Engineer: A glutamate stands out from a helix at this site, with nonpolar side chains nearby. The target is a G:T/U-mismatch repair DNA glycosylase from Bacteroidota, possibly one domain of it, and the binder is a nanobody.

Target: MNSIHPYIPFIPAGATRLIIGTIPPARFCNQSSKKLYDTDVDFYYGSKDNAFWGLIGEVFCEHLERSNTTKAIEKRKSLLAAHGIGITDIISECSRENQSASDDKLDVISRKDLSILLIEHPSITTLIYTSEFVKIEVNKHFKSFHHIDKENKKKQSLKIDGKMYQVRILYSPSPSGLRNLGVDGLNKRLNQYKDFLFAD

Starting nanobody: QVQLQESGGGLVQAGGSLRLSCAASGSTSSIVFTGWYRQAPGKEREQVAGILSFGFTFYADSVKGRFTISRDNDTVYLQMNSLKPEDTAVYYCAAFARVSPGSFNLYEYWGQGTQVTVSS

The predicted pose of the binder on its target:
Amino acid sequence: MNSIHPYIPFIPAGATRLIIGTIPPARFCNQSSKKLYDTDVDFYYGSKDNAFWGLIGEVFCEHLERSNTTKAIEKRKSLLAAHGIGITDIISECSRENQSASDDKLDVISRKDLSILLIEHPSITTLIYTSEFVKIEVNKHFKSFHHIDKENKKKQSLKIDGKMYQVRILYSPSPSGLRNLGVDGLNKRLNQYKDFLFAD
Amino acid sequence: QVQLQESGGGLVQAGGSLRLSCAASGSTSSIVFTGWYRQAPGKEREQVAGILSFGFTFYADSVKGRFTISRDNDTVYLQMNSLKPEDTAVYYCAAFARVSPGSFNLYEYWGQGTQVTVSS
């Protein structure tokens, strides 16, 4: 069955940074039979199995409770708004092989219109991808090429409709990205997230 | 400052179970990550399992499905099931805590270790 993205973008007024992910797990995308766990949050990266909001909470020194409540959603929105950060995904509709959660098992059917979103929010100058897969799908969407910084491959730039955007690629918050980490691996991720998410 | 006290090690036959405990005291609210590590004679110390401050857990491939890490307040547990002779090692609890609010510099605290011996 096809997964249809369940959320509209959340872009606070005056946002300067935009987080771009892929699409929530299948259980978030079936509106007629959506079944979320008590520790899921019905919002971007709300899966109980994804470390994204835990890492964000550590970066901003906020406790972000994992609960299927409106309060948990509003706390995440308030945090983003307080820091001038918007959030969206690149995929609007996809199909999934064997109900896999892996990004490489997705067949992308359609993408969200990032051009219109960026025109509507001209204060955005930095795009923050949650994985390399996001970059691949952005390249396909715009049929364009990122320019990679020679000193840090996680820092790039992209021209969209005549405007240059800074691009920052996060280390993935997925369980596989955290597996077998020592303290150094955790610190590396937290330091990158702090560097990329704070406005200069 | 964080102090760690490990318990629950011992001798057990293959196929058996043990539950390790790591009780933390002191400035425990600053802990970002707690892990269990093990070192067998003549081998490098390896990470066995870990739990982040927000409850996310991860495991080494060699113990996945057999070991479960959990936390209750300031105590972190490692439930070890289906033990094998290869699991014989000294098991260490380690906690990593923020130096100050908002800092990503971490203090590193280690327990003294508890011996786990699995006989065939």
């Amino acid at each position: 069955m096809n997964s249809i993205h369940p959320y509209i973008p959340f872009i606070p007024a005056g946002a300067t940074r935009l987080i771009i992910g892929t699409i929530p797990p299948a259980r978030f995308c079936n509106q007629s039979s959506k079944k979320l766990y008590d520790t899921d949050v019905d919002f971007y990266y709300g899966s109980k199995d994804n470390a994204f909001w835990g890492l964000i909470g550590e970066v901003f020194c906020e406790h972000l409770e994992r609960s299927n409540t409106t309060k948990a959603i509003e706390k995440r929105k308030s945090l983003l708004a307080a820091h001038g950060i918007g959030i969206t995904d690149i995929i609007s509709e996809c199909s999934r092989e064997n109900q896999s959660a892996s990004d490489d098992k997705l067949d992308v059917i359609s993408r969200k219109d990032l051009s219109i979103l960026l025109i509507e929010h001209p204060s955005i100058t930095t795009l923050i991808y949650t994985s390399e897969f996001v970059k691949i799908e952005v390249n396909k969407h715009f049929k364009s090429f990122h320019h990679i910084d020679k000193e840090n491959k996680k820092k790039q730039s992209l021209k969209i409709d005549g405007k240059m955007y800074q691009v920052r690629i996060l280390y993935s918050p997925s369980p596989s990205g955290l597996r077998n980490l020592g303290v150094d691996g955790l610190n590396k991720r937290l330091n990158q997230y702090k560097d990329f998410l704070f406005a200069d | 400052q964080v102090q760690l006290q490990e318990s629950g090690g011992g001798l057990v036959q293959a196929g058996g179970s043990l539950r390790l405990s790591c009780a933390a005291s002191g400035s425990t609210s600053s802990i970002v990550f707690t892990g269990w590590y093990r070192q067998a004679p003549g081998k490098e110390r390896e990470q066995v399992a870990g739990i982040l401050s927000f409850g996310f857990t991860f495991y080494a491939d060699s113990v996945k499905g057999r070991f479960t890490i959990s936390r209750d307040n300031d105590t972190v547990y490692l439930q070890m099931n289906s033990l094998k002779p290869e699991d014989t090692a000294v098991y260490y609890c380690a906690a990593f805590a923020r130096v100050s609010p908002g800092s990503f510099n971490l203090y590193e605290y280690w327990g003294q270790g508890t011996q786990v011996t699995v006989s065939s």

Analyst: That is the target's Glu58, held by the binder's Ser53 and Arg98. Numbering is sequential along each chain, not by an antibody scheme. Every structure and outcome here is a computational estimate rather than a measurement.

Engineer: Does Glu108 to Asp, in CDR3, make the association less stable?

Analyst: No, it is predicted to be far more stable, and this mutant becomes the baseline. Glu108 has no steady contact, while the shorter Asp rests against the target's Val183. The binder's Phe96 also reaches Gly182, its Leu106 gains a backbone hydrogen bond to Asn187, and its Gln47 switches backbone partner from Leu181 to Asn180. The gain may reflect this wider settling.

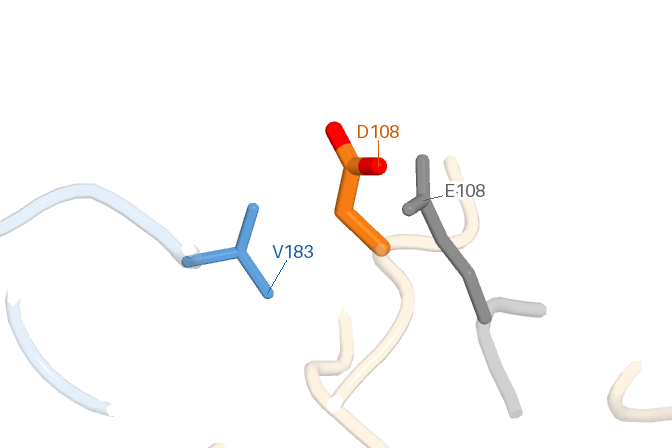
Glu108 to Asp beside the target's Val183, with the old side chain gray, the new one orange and target residues blue. Throughout, dashed lines are the polar contacts of just the one model drawn; the description keeps to bonds found in a majority of the models.

Engineer: Against that baseline, does Leu52 to Gln with Ser53 to Ala, in CDR2, improve binding?

Analyst: No, predicted binding declines sharply, and the mutant cannot be placed reliably. Leu52 grazes the target's Leu186, and Ser53 hydrogen-bonds to Glu58. Gln brings polarity to a greasy spot and Ala lacks the hydroxyl, so either could be responsible.

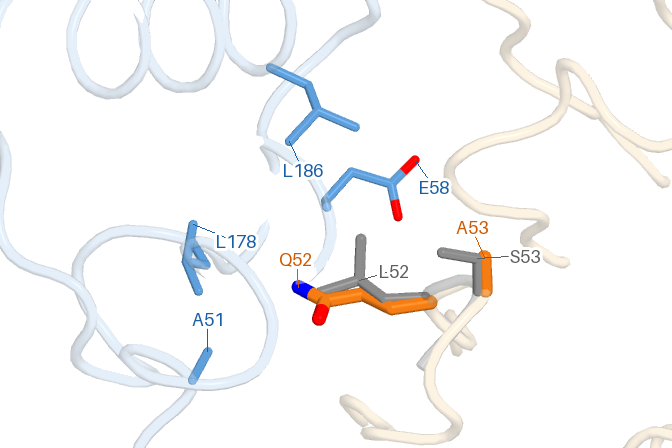
Leu52 to Gln and Ser53 to Ala, laid onto the earlier pose near the target's Glu58, Leu178 and Leu186.

Engineer: Is the Leu52 to Phe mutant a stronger binder?

Analyst: Yes, stronger in the prediction, so it is the new baseline. Where Leu only brushes the target's Leu186, Phe packs against both Leu178 and Leu186. The larger ring probably fills that hydrophobic space better.

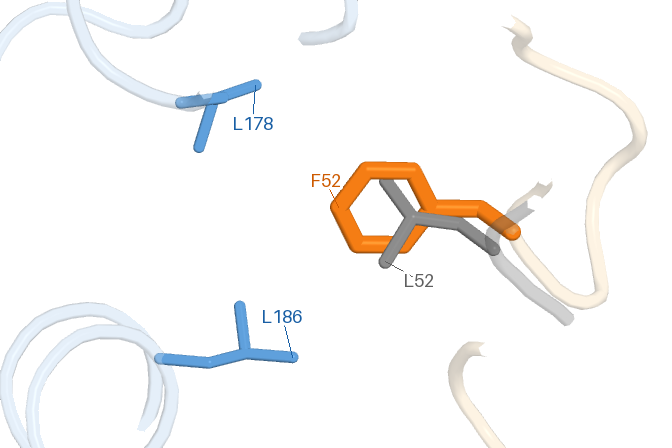
Leu52 to Phe with the target's Leu178 and Leu186.

Engineer: Tell me what Phe56 to Leu with Phe58 to Leu, both in CDR2, does to affinity.

Analyst: It raises predicted affinity, and both mutations are carried forward. Position 56 keeps the target's Asp49 and Ala51 but gives up Asn50 and Pro175. Position 58, which lay only against Arg179, now also covers Pro175 and Leu178, a nonpolar surface suited to leucine. The binder's Phe54 gains a backbone hydrogen bond to Arg66. This mutant alone cannot apportion the credit.

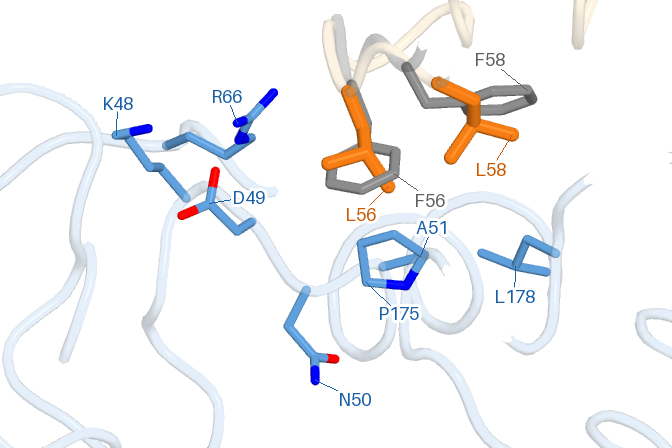
Phe56 to Leu and Phe58 to Leu near the target's Asp49, Ala51, Pro175 and Leu178.

Engineer: Does Phe96 to Tyr, in CDR3, destabilize the complex?

Analyst: No, computed stability is about the same, so Phe stays. Both rings lie on the target's Gly182 and Val183, and the hydroxyl adds no evident interaction.

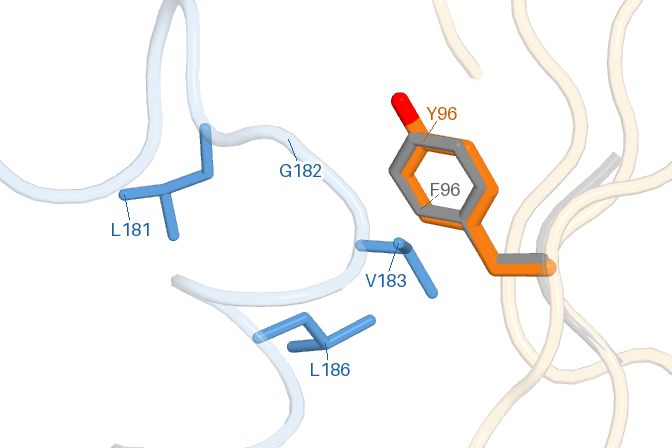
Phe96 to Tyr by the target's Gly182 and Val183.

Engineer: Does Gly102 to Ser, in the same loop, improve on the baseline?

Analyst: No, modelled binding is on a par. Gly skims the target's Cys61, and Ser has no lasting contact. A new hydrogen bond from the binder's Asn105 to Asn191 brings no net benefit.

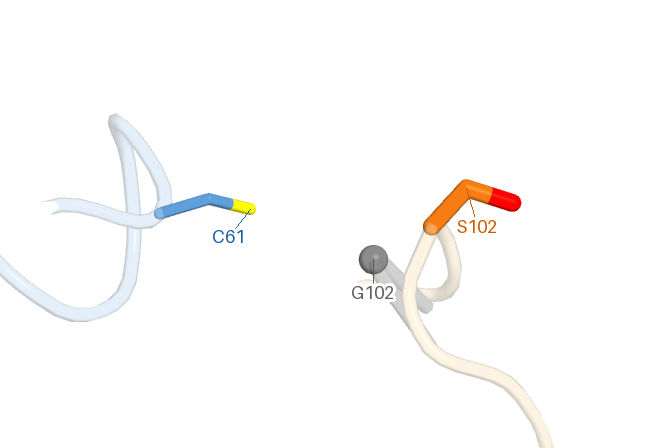
Gly102 to Ser near the target's Cys61.

Engineer: Does the Asn105 to Thr mutant bind more strongly?

Analyst: No, it is expected to bind about as well. Asn lightly touches the target's Asn187 and Asn191, and Thr only Asn187, so little seems to be at stake.

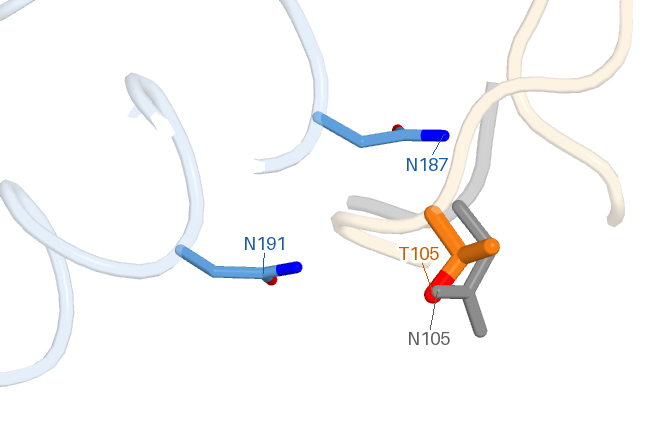
Asn105 to Thr with the target's Asn187 and Asn191.

Engineer: What does Phe33 to Ile in CDR1, with Phe54 to Ile in CDR2, do to affinity?

Analyst: It lowers predicted affinity greatly, leaving no trustworthy pose. In the baseline, Phe33 just reaches the target's Leu186, while Phe54 lies on Ala51 and Gly54. Such small residues leave room for a flat ring, which branched Ile may replace poorly, but the two mutations' effects cannot be separated.

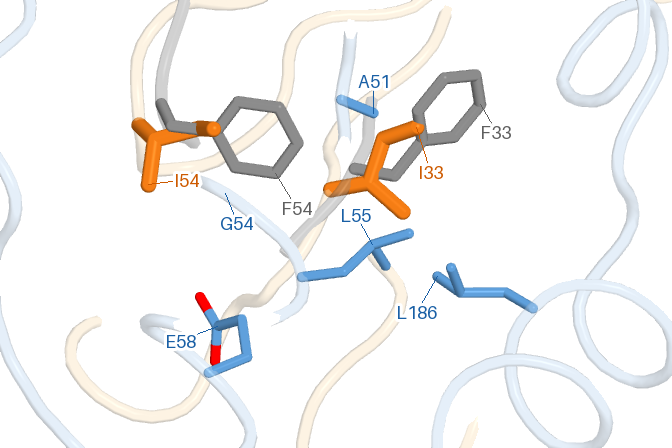
Phe33 to Ile and Phe54 to Ile near the target's Ala51, Gly54 and Leu186.

Engineer: Does Tyr107 to Glu, in CDR3, make the association less stable?

Analyst: No, predicted stability hardly moves. Both only graze the target's Val183, which probably explains why a charge can replace a ring.

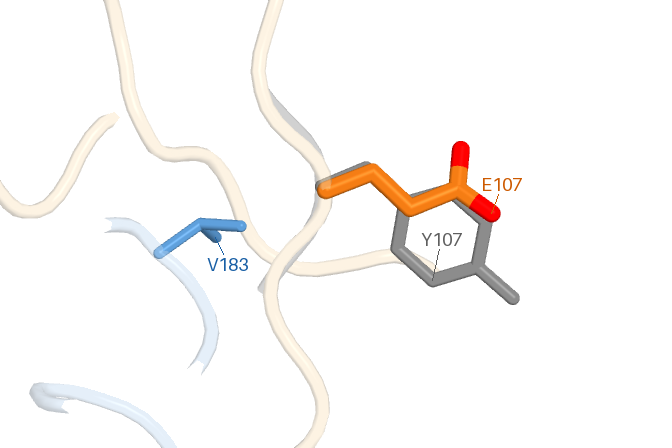
Tyr107 to Glu near the target's Val183.

Engineer: Compared with the baseline, does Leu56 to Ser improve binding?

Analyst: No, it is computed to be level. Packing on the target's Asp49 and Ala51 gives way to glancing contacts with Lys48, Asn50, Ala51 and Arg66, while the binder's Tyr37 gains a hydrogen bond to Leu181's backbone. This largely polar patch seems not to need a hydrophobic partner.

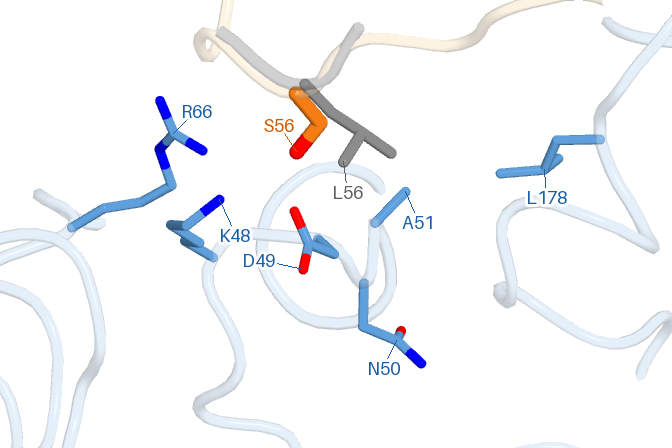
Leu56 to Ser among the target's Lys48, Asp49, Asn50, Ala51 and Arg66.

Engineer: Is the neighboring Gly55 to Ser mutant a stronger binder?

Analyst: No, it is predicted to bind about as well. Ser, like Gly, makes only marginal contact with the target's Arg66.

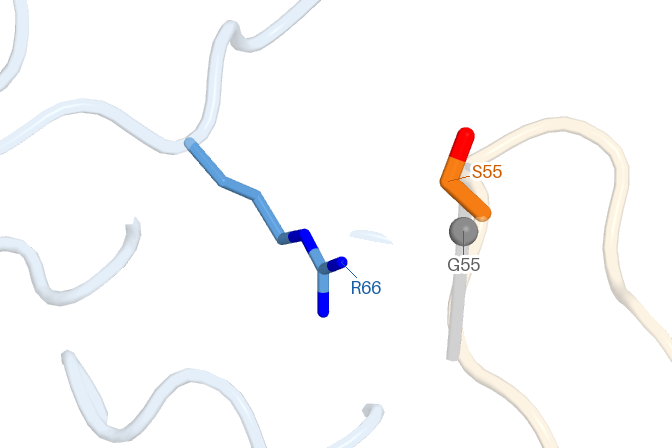
Gly55 to Ser beside the target's Arg66.

Engineer: And what does Gly55 to Lys do to affinity?

Analyst: It leaves modelled affinity essentially unchanged. Lys also just skims the target's Arg66, perhaps keeping the like charges apart. The binder's Tyr37 and Gln47 gain hydrogen bonds to Leu181's backbone, without a net advantage.

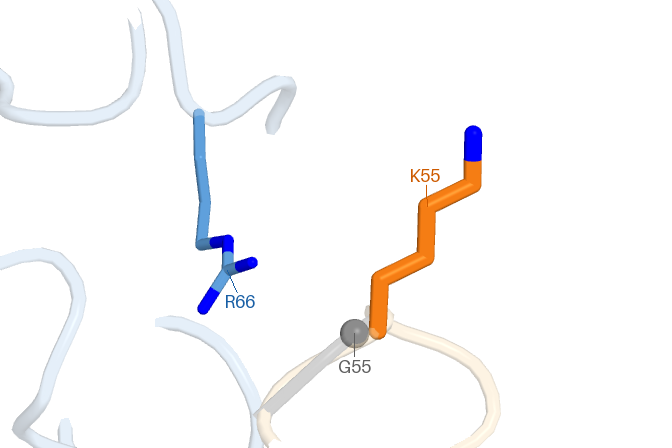
Gly55 to Lys beside the target's Arg66.

Engineer: Does Phe54 to Thr make the complex less stable?

Analyst: Yes, it is predicted to be less stable, so Phe stays. Thr keeps the backbone hydrogen bond to the target's Arg66 but loses the packing on Ala51 and Gly54. New hydrogen bonds from the binder's Tyr37 and Asn105 do not compensate, which suggests the ring itself matters.

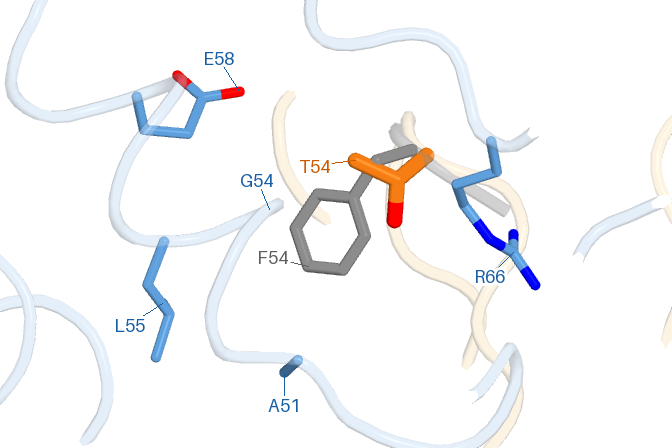
Phe54 to Thr with the target's Ala51, Gly54 and Arg66.

Engineer: Does reverting Asp108 to Glu improve binding over the baseline?

Analyst: No, predicted binding is on a par, and Asp stays. Glu now packs on the target's Val183 too, and the binder's Asn105 bonds to Asn191. The contacts don't explain why the earlier large difference disappears, so Asp's advantage may depend on context.

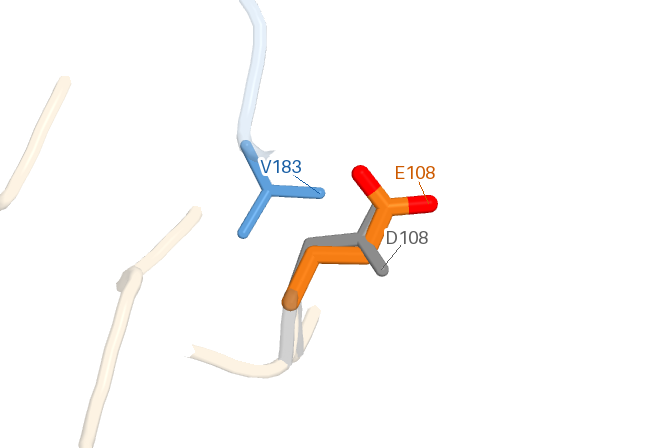
Asp108 to Glu beside the target's Val183.

Engineer: Is the Phe96 to Leu mutant a stronger binder?

Analyst: No, it is predicted to be far weaker. Leu keeps the target's Val183 and picks up Leu186 but leaves Gly182. Since Tyr is tolerated, the likely need is a flat ring lying against that glycine's exposed backbone.

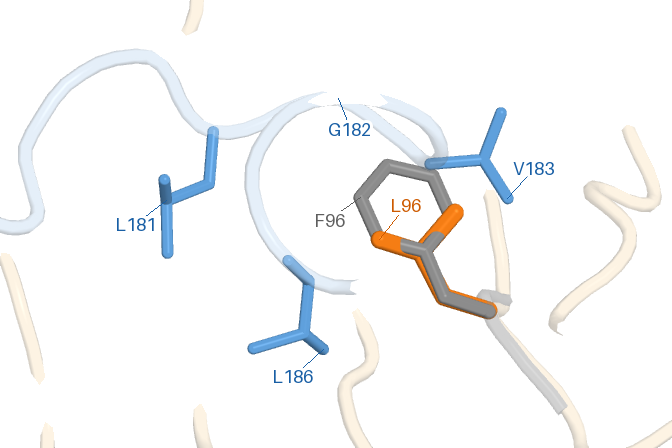
Phe96 to Leu by the target's Gly182, Val183 and Leu186.

Engineer: Tell me what returning Leu56 to Phe does to affinity.

Analyst: It leaves computed affinity about the same. Phe adds the target's Asn50 and Pro175 to Asp49 and Ala51, and the binder's Phe54 reaches Leu55. With Leu, Ser and Phe all comparable here, the earlier paired gain probably comes from the binder's Leu58.

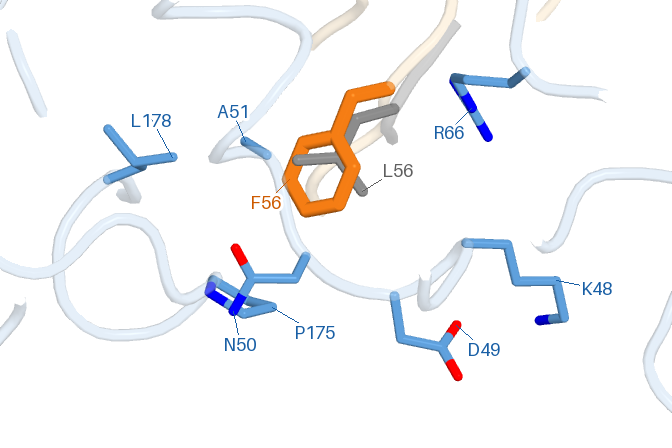
Leu56 to Phe near the target's Asp49, Asn50, Ala51 and Pro175.

Engineer: Does Leu106 to Arg, in CDR3, destabilize the association?

Analyst: No, modelled stability is similar. Leu packs on the target's Leu186, Asn187 and Leu190. Arg keeps Leu190 and the backbone hydrogen bond to Asn187, and adds a salt bridge to Glu58. The binder's Phe33, Tyr37 and Gln47 gain contacts with Leu181, but its Phe52 loses Leu178 and Leu186, and its Leu58 loses Pro175. Gains and losses appear to cancel.

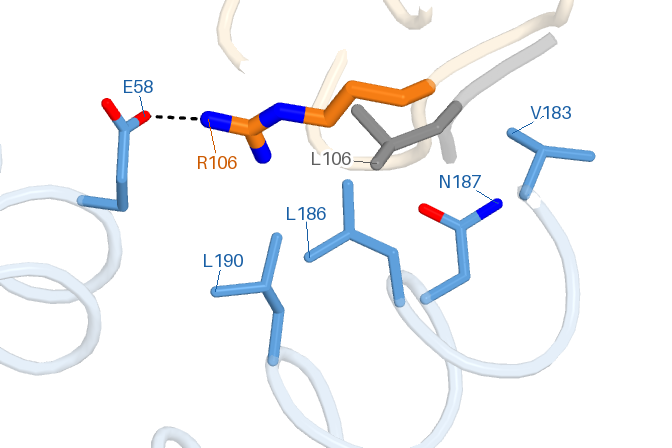
Leu106 to Arg with the target's Glu58, Leu186, Asn187 and Leu190.

Engineer: Does Tyr59 to Ile, in CDR2, bind better than the baseline?

Analyst: No, the predictions are on a par. Either side chain has only a faint contact with the target's Arg179, so the position seems peripheral.

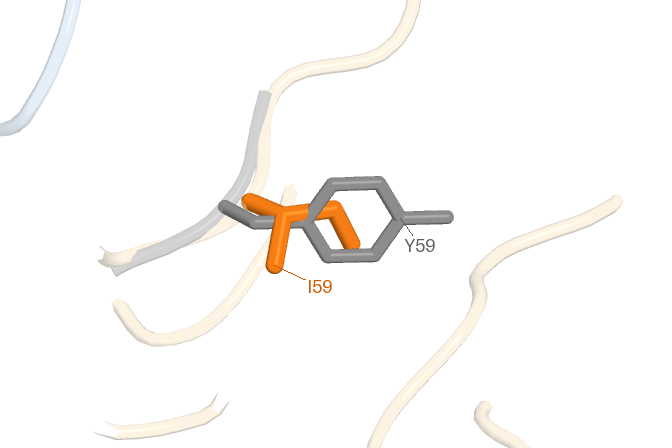
Tyr59 to Ile, with no target residue close enough to be drawn.

Engineer: Which design is best overall?

Analyst: The one carrying Glu108 to Asp, Leu52 to Phe, Phe56 to Leu and Phe58 to Leu. It is predicted to bind far better than the start, with a confidently modelled interface.

Its sequence: QVQLQESGGGLVQAGGSLRLSCAASGSTSSIVFTGWYRQAPGKEREQVAGIFSFGLTLYADSVKGRFTISRDNDTVYLQMNSLKPEDTAVYYCAAFARVSPGSFNLYDYWGQGTQVTVSS

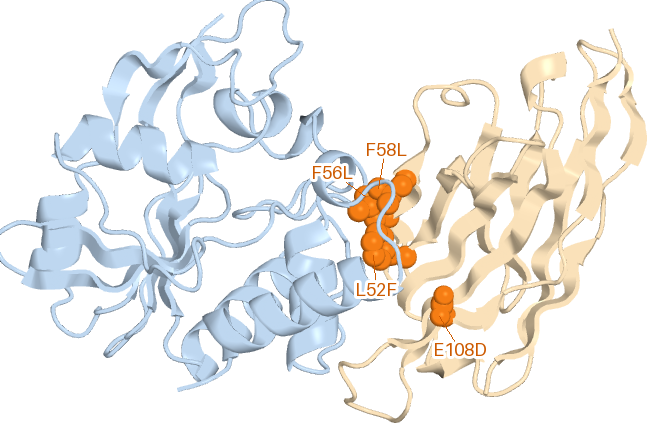
The whole final complex, target pale blue and binder pale orange, with side chains that differ from the start as orange spheres.

Engineer: What does this target want from a binder?

Analyst: The predictions favor aromatic rings over its small residues: the binder's Phe54 on Ala51 and Gly54, and Phe or Tyr at 96 on Gly182 and Val183. They also favor hydrophobic cover, with Phe52 on the target's Leu178 and Leu186, and probably Leu58 on Pro175 and Leu178.

Around these, the binder's Ser53 and Arg98 hold Glu58, its Asp61 pairs with Arg179, and its Phe104 lies on Val59 and Lys194, though none is mutated alone. Binder position 106 takes Leu or Arg, and 108 now takes either acid. Positions 55, 56, 59, 102, 105 and 107 tolerate the substitutions tried, without gain.

The predictions argue against losing the ring at binder position 54 or 96, against combining Gln52 with Ala53, and against assuming that an added hydrogen bond or salt bridge means a better design.